# Recognition of an ArnR1-like domain by a nanobody

The target is an ArnR1-like winged helix-turn-helix domain-containing protein from a Candidatus Lokiarchaeota archaeon.

Target sequence: MEVYTPGFNKIKELIMNEILKFIGQRLEASSRRINEFVLELKNEKIKEDRAFELIDFTYSSPYSSQVDDLLFDMVRRCIVKETRNGYKLTSHGLELVSSL

Starting nanobody sequence: QVQLVESGGGLVQPGGSLRLSCAASGFTFSGAVLSWVRQAPGEGFEWVSSIASDGEAYDGDSAKGRFTTSRDDAKNTLYLQMSNLQPEDTGVYYCATLIMRSLFDVDESWGQGTQVTVSS

Computed backbone of the complex, before any changes:
């Protein structure tokens, strides 16, 4: 049985890595700030790889279900934990970002 | 080769308790993230909990307040203590591990599952 594969879409893996670094540079990052960051990243990276068009955001308050899915996966992997105000790195997440 | 074998499932009345075990071999257990995932009949998979190498557990919504995840690194065993079980907890419970060598080099392995049935 294989529910989660290591062959994630390369842009999703890139985005997860950038989210990890983004949260690691701060004490805590809200879902809104993470979405704003990923939207900015998409706008920059789409010049190099049109696959970034696959990440959809709502118009007025940027929200992406793909970003939510990535955050949930990071929680399940014990990389980040959900807090009242957003997300923080776990000890495991800190080890991962330090090796990058 | 990675092997994960769940046990401890069975039939229990609503409000009852069960303790699931997952015996692991074929990898460095003490360095791995371990998870419980369940699947109700006709439904998709639902994440129950994960536990990091330092022993800190992270619970999904279904587990908060009722289930406790723990690990015994000396016995290479992951546990799920379930209490106050309800019919919606019925399903097959799987033990899974993520062996992350880096953010992009991840192996995920699953056991065969153990059936939990909550019915009066």
């Amino acid at each position: 049985m294989e529910v989660y594969t290591p062959g994630f879409n390369k842009i999703k893996e890139l985005i997860m890595n950038e989210i990890l670094k983004f949260i690691g540079q701060r004490l805590e990052a809200s879902s809104r700030r993470i979405n704003e960051f990923v939207l900015e990243l998409k706008n920059e990276k789409i010049k190099e790889d049109r696959a970034f068009e696959l990440i959809d955001f709502t118009y007025s308050s940027p929200y992406s279900s793909q970003v939510d899915d990535l955050l949930f996966d990071m929680v399940r992997r014990c990389i980040v934990k959900e807090t009242r105000n957003g997300y923080k790195l776990t000890s495991h997440g800190l080890e991962l970002v330090s090796s990058l | 080769q990675v092997q994960l074998v769940e046990s401890g499932g069975g039939l229990v009345q609503p409000g009852g308790s069960l303790r699931l075990s997952c015996a692991a071999s074929g990898f460095t257990f003490s360095g791995a993230v371990l998870s419980w995932v369940r699947q109700a009949p006709g439904e998709g998979f639902e994440w129950v909990s994960s536990i990091a190498s330092d022993g800190e557990a992270y619970d999904g919504d279904s587990a908060k307040g009722r289930f406790t995840t723990s690990r015994d690194d000396a016995k290479n065993t992951l546990y799920l203590q379930m209490s106050n079980l309800q019919p919606e907890d019925t399903g097959v419970y799987y033990c899974a591990t993520l062996i992350m060598r880096s953010l992009f080099d991840v192996d995920e392995s699953w056991g065969q599952g153990t059936q939990v049935t909550v019915s009066s």

All structures and outcomes here are computed predictions, untested by experiment.

## CDR2 and the target surface around Cys78

The first step combines S50T and Y58D (numbering is sequential along each chain). The binder's Ser50 hydrogen-bonds to the backbone of target Arg76, while its Tyr58 lies against target Cys78, Lys81 and Thr90. The predicted affinity of this variant trails far behind that of the starting design. No reliable pose emerges. A branched threonine may crowd the hydrogen bond, or the aromatic ring may be missed.

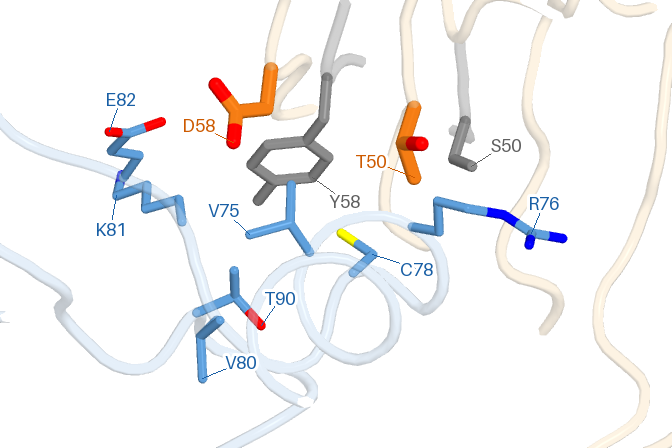
Y58D and S50T, with old side chains gray, new ones orange and target residues, including Arg76, Cys78, Lys81 and Thr90, blue. These views use one predicted model apiece and draw its polar contacts as dashes; some don't hold up in repeat predictions, and the text doesn't count them.

## CDR3, CDR1 and the target helices

F104M and E108Y replace a ring resting on target Glu13 and Asn17 and a glutamate paired with target Arg76. Together they are predicted to weaken binding greatly. The complex cannot be placed with confidence. Losing the salt bridge is a plausible cause, though the two mutations cannot be separated.

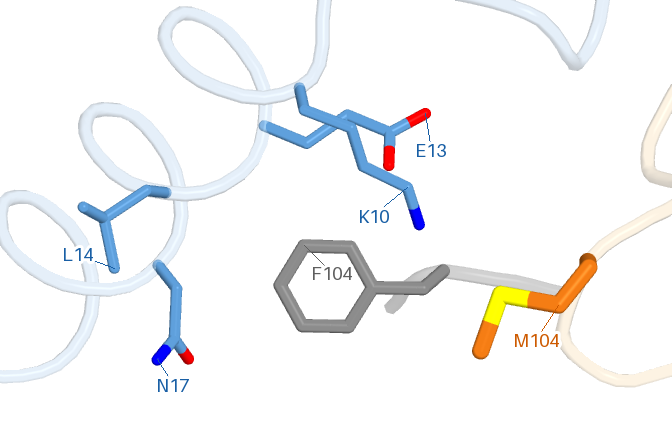
F104M, overlaid on the earlier pose, near target Glu13, Leu14 and Asn17.

V33A trims a CDR1 valine that touches target Cys78 and His92, and L103F enlarges a CDR3 leucine that meets target Asn17 and Leu20. In this variant, interaction with the target is expected to be strongly disfavoured. Its geometry is uncertain, so a cavity at binder position 33 and crowding at 103 remain conjectures.

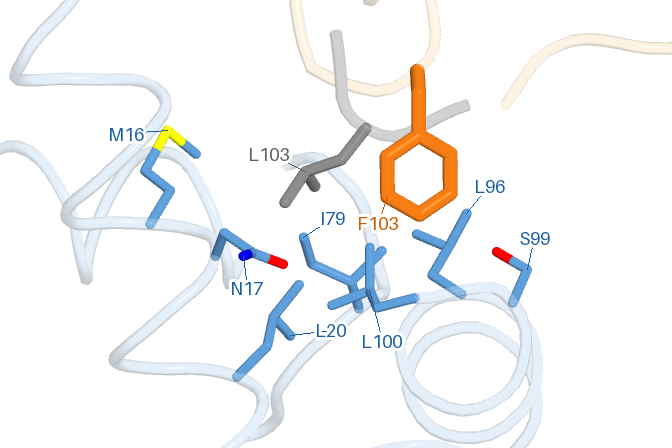
L103F among target residues including Met16, Asn17 and Leu20.

M100I and R101Y alter the binder's Met100, which leans on target His92, and its Arg101, which has no steady partner. For this pair, the model expects binding to fall. There is no dependable structure to explain why, and the starting design remains the current lead.

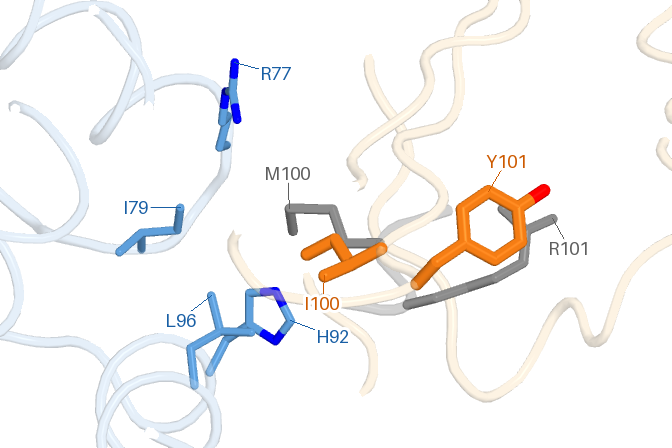
M100I and R101Y with target Arg77, Ile79, His92 and Leu96.

## Around target Arg76 and Arg77

L98Y replaces a CDR3 leucine lying against target Arg77. The binder carrying it is predicted to outperform the current lead, and takes its place. Tyr98 keeps that contact and adds a hydrogen bond to target Arg76. The binder's Val33, Val106 and Leu103 backbone also engage Arg77, although Leu103 leaves target Asn17. Tyrosine probably suits this pair of arginines by offering both a flat surface and a polar tip.

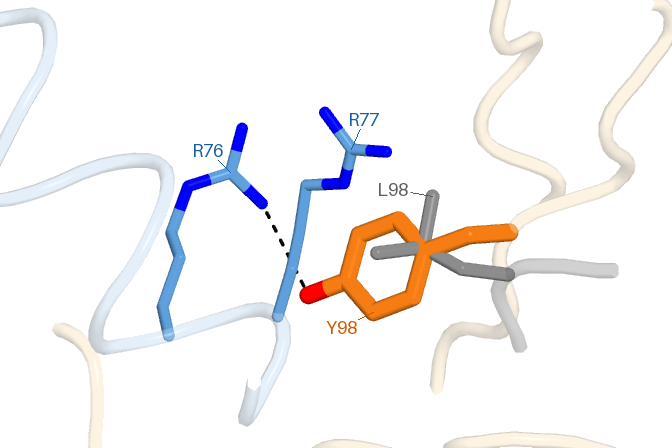
L98Y beside target Arg76 and Arg77.

The next step pairs S50K with E108Y. The binder's Ser50 bonds to the backbone of target Arg76, and its Glu108 pairs with that arginine's side chain while lying near the like-charged target Asp73. The computed affinity falls far short of the current lead's, with no trustworthy pose. Any relief of repulsion is apparently outweighed, perhaps because both links to Arg76 are disturbed and a positive charge arrives beside it.

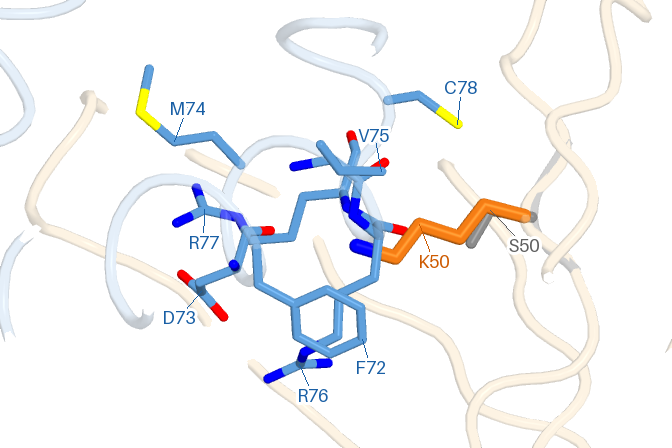
S50K, overlaid on the earlier pose, with the target stretch from Phe72 to Cys78.

S50N changes only the serine that bonds to the target's Arg76 backbone. It sharply weakens predicted binding and leaves the pose unresolved. Asparagine can also form hydrogen bonds, so polarity alone seems insufficient. Threonine, lysine and asparagine are all larger than serine, which suggests a tight space, although only asparagine is tested alone.

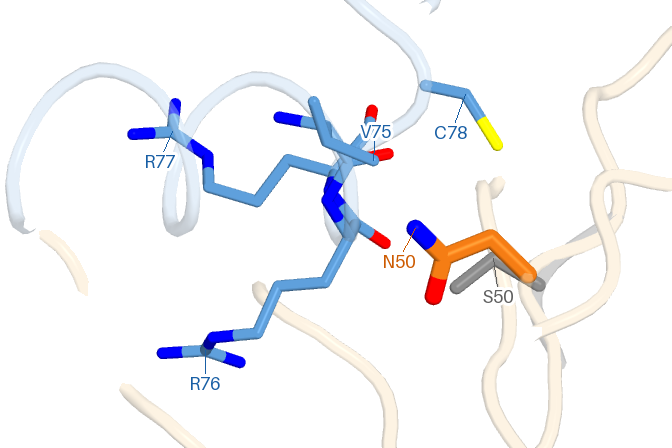
S50N, overlaid on the earlier pose, near target Val75, Arg76, Arg77 and Cys78.

V33L and D105E each add a carbon. The binder's Val33 nestles against target Arg77, Cys78 and His92, whereas its Asp105 only grazes target Glu13. With these mutations, the modelled interaction is heavily disfavoured. No convincing arrangement is found. Crowding at the more enclosed position 33 is a reasonable guess, but D105E may contribute.

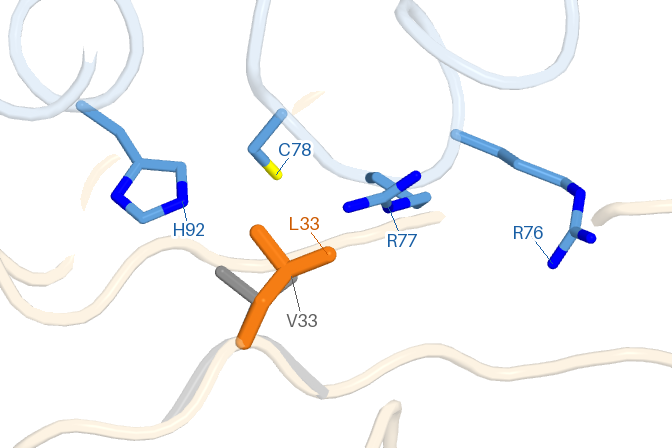
V33L, overlaid on the earlier pose, near target Arg77, Cys78 and His92.

## The middle of CDR3

M100E and F104V replace a methionine that now just brushes target Leu96 and a ring spread over target Glu13, Met16 and Asn17. The model expects binding to rise, and both mutations join the current lead. The binder's Glu100 forms a salt bridge with target Arg77, hydrogen-bonds to His92 and rests on Leu96. Its Val104 meets target Lys12 and Glu13, while Leu103 settles onto target Met16 and Asn17. Charge pairing and a closer fit of the loop may both help.

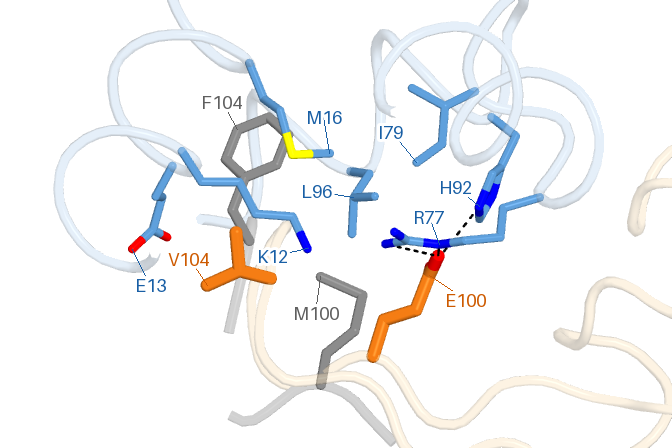
F104V and M100E with target residues including Lys12, Glu13, Arg77 and His92.

E100I exchanges that glutamate, with its links to target Arg77, His92 and Leu96, for a hydrocarbon side chain. This binder is predicted to underperform the current lead by a wide margin. Ile100 still touches His92 and Leu96, but the salt bridge and hydrogen bond vanish, as does a bond from binder Ser35 to the target's Arg76 backbone. Nonpolar contact appears to be a poor substitute for the carboxylate.

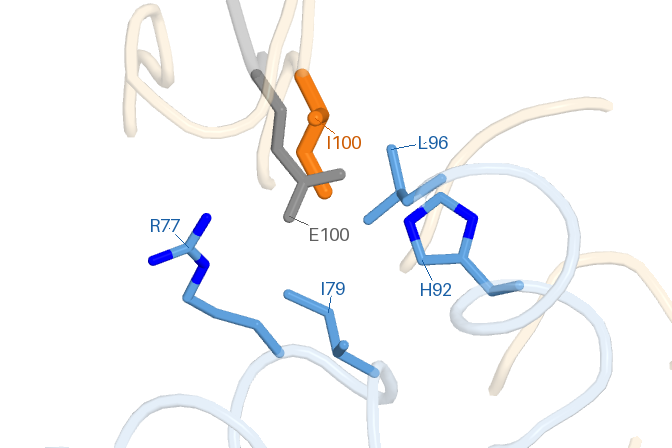
E100I facing target Arg77, Ile79, His92 and Leu96.

## CDR2 near target Cys78 and Lys81

I51R and E56D alter two peripheral binder residues: Ile51 skims target Cys78, and Glu56 scarcely reaches target Lys81. The predicted affinity conferred by the pair exceeds that of the current lead, and both are kept. Arg51 remains peripheral, but Asp56 sits against target Thr90 and His92 and hydrogen-bonds to the backbone of Ser91 and His92. The binder's Asp54 also bonds to the His92 backbone, and its Ala52 shifts from target Cys78 to His92, while some framework contacts lapse. A short carboxylate suits the exposed amides at the start of a helix, which makes Asp56 the likelier contributor, though it is never tested alone.

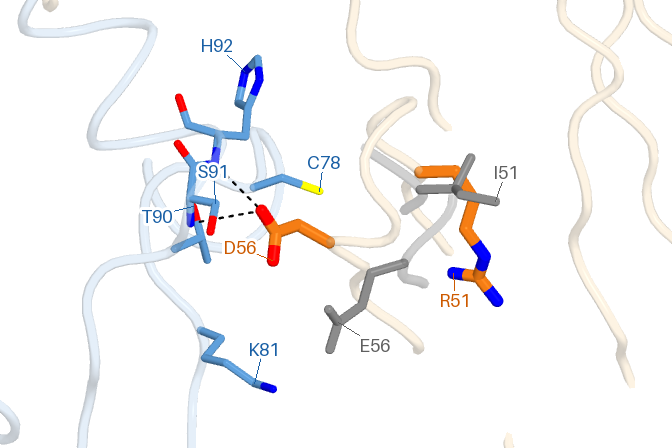
E56D and I51R with target Cys78, Lys81, Thr90, Ser91 and His92.

## The helical faces at target Glu13 and His92

V104F restores phenylalanine where the binder's valine touches target Lys12 and Glu13. The mutation is predicted to weaken binding. The ring contacts target Glu13 and Met16, and binder Leu103 loses target Asn17. Although binder Tyr98 and Glu100 regain hydrogen bonds, the bulkier residue may keep its neighbour from seating well.

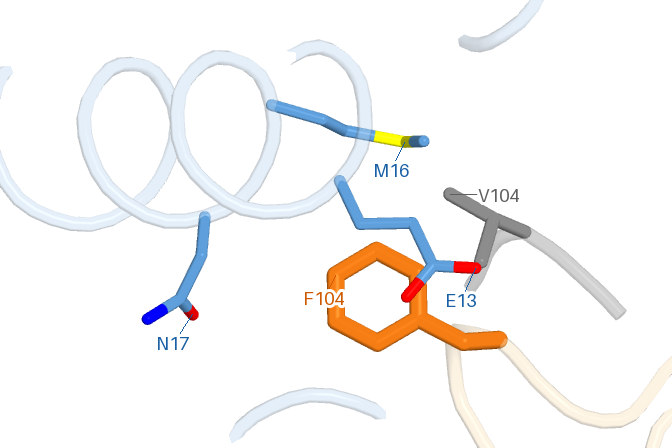
V104F near target Glu13, Met16 and Asn17, with the old binder overlaid on the new pose.

A52H and E100F replace an alanine touching target His92 and the glutamate engaging target Arg77 and Leu96. Under this variant, interaction is expected to be much less favourable. The binder's His52 keeps the alanine's contact, and its Phe100 covers target Arg77, Ile79, His92 and Leu96. However, the salt bridge is gone, and binder Asp54 loses its hydrogen bond. As with E100I, the missing charge is a likely cause, though A52H may share responsibility.

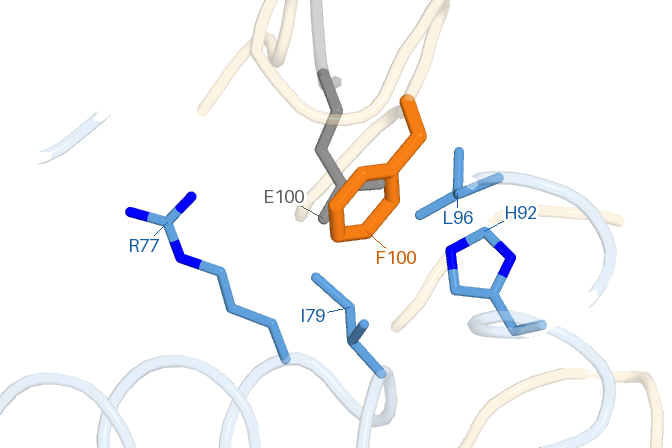
E100F with target Arg77, Ile79, His92 and Leu96.

V104G removes the side chain that meets target Lys12 and Glu13. Here the model expects binding to fall steeply. The glycine backbone bonds to target Asn17, but the valine's packing disappears, and more distant contacts with target Phe72 and His92 are lost. Glycine may leave the loop too flexible and the surface underfilled, so an intermediate size seems preferable.

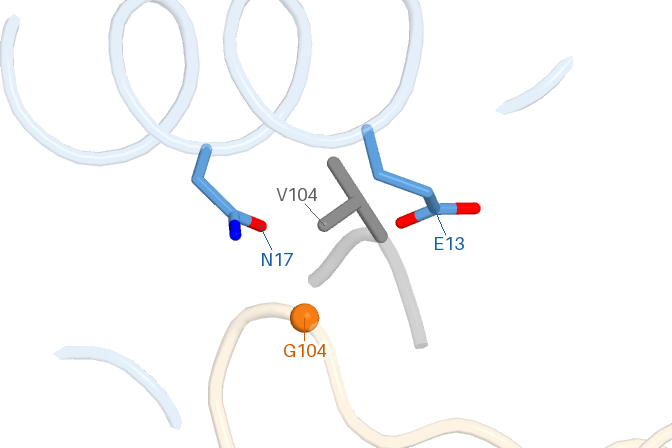
V104G near target Glu13 and Asn17, with the old binder overlaid on the new pose.

## The rim of the interface

R101K changes a binder arginine that makes only glancing contact with target Leu100. The resulting binder roughly matches the current lead in predicted binding, and the mutation is not kept. Lysine is just as loosely engaged and has the same charge, which probably explains the indifference.

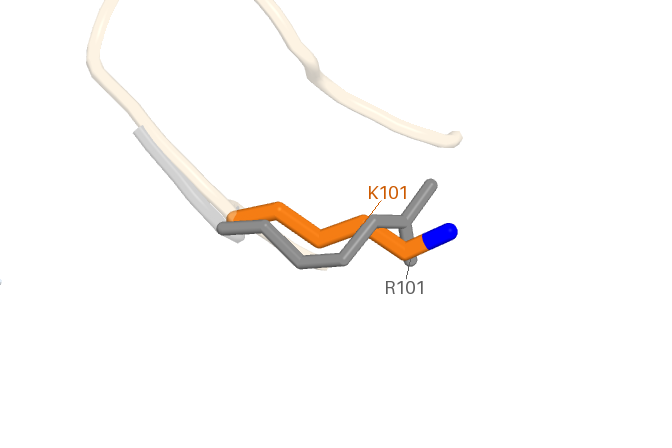
R101K, with no target residue close enough to be drawn.

Y58S and V106I replace a tyrosine now resting on target Phe72 and Val75 and a valine at the fringe of target Arg77. The computed affinity of this variant trails that of the current lead. The binder's Ser58 touches Val75 and bonds to its backbone but does not reach Phe72, while its Ile106 presses against Arg77. The new contacts may not repay the loss of the ring, though packing also shifts around target His92 and neither mutation is isolated.

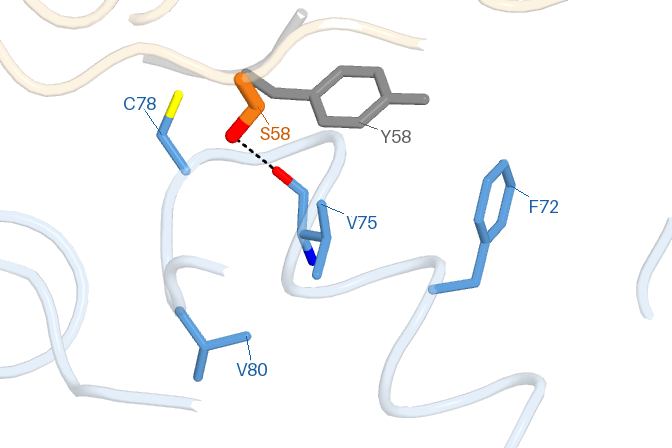
Y58S beside target Phe72, Val75, Cys78 and Val80.

## The interface as a whole

The best design carries I51R, E56D, L98Y, M100E and F104V. It has a confidently modelled interface and is predicted to bind far better than the starting nanobody.

Final sequence: QVQLVESGGGLVQPGGSLRLSCAASGFTFSGAVLSWVRQAPGEGFEWVSSRASDGDAYDGDSAKGRFTTSRDDAKNTLYLQMSNLQPEDTGVYYCATYIERSLVDVDESWGQGTQVTVSS

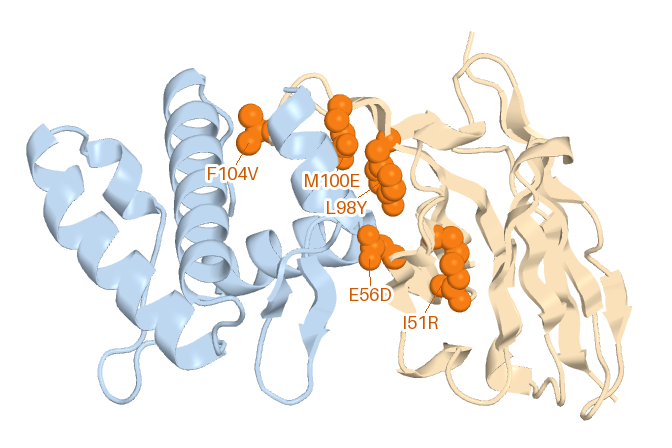
The final complex, with the target pale blue, the binder pale orange and side chains that differ from the start as orange spheres.

The predictions favour a binder built around target Arg76 and Arg77. Glutamates at binder positions 108 and 100 pair with these charges, tyrosine at 98 lies against Arg77, and a small serine at 50 bonds to the Arg76 backbone. On one flank, binder aspartates at 54 and 56 engage the target backbone around His92. On the other, the binder's Leu103 and compact Val104 fit the target helix spanning Lys12 to Leu20. Its Val33 sits against target Cys78, and its aromatic Trp47 and Tyr58 cover target Phe72.

The predictions disfavour enlarging binder Ser50, trading the charge at 100 for hydrophobic bulk, and placing either phenylalanine or glycine at 104. Resizing binder Val33 or Leu103 and replacing Tyr58 or Glu108 also look risky, though that evidence comes only from paired mutations.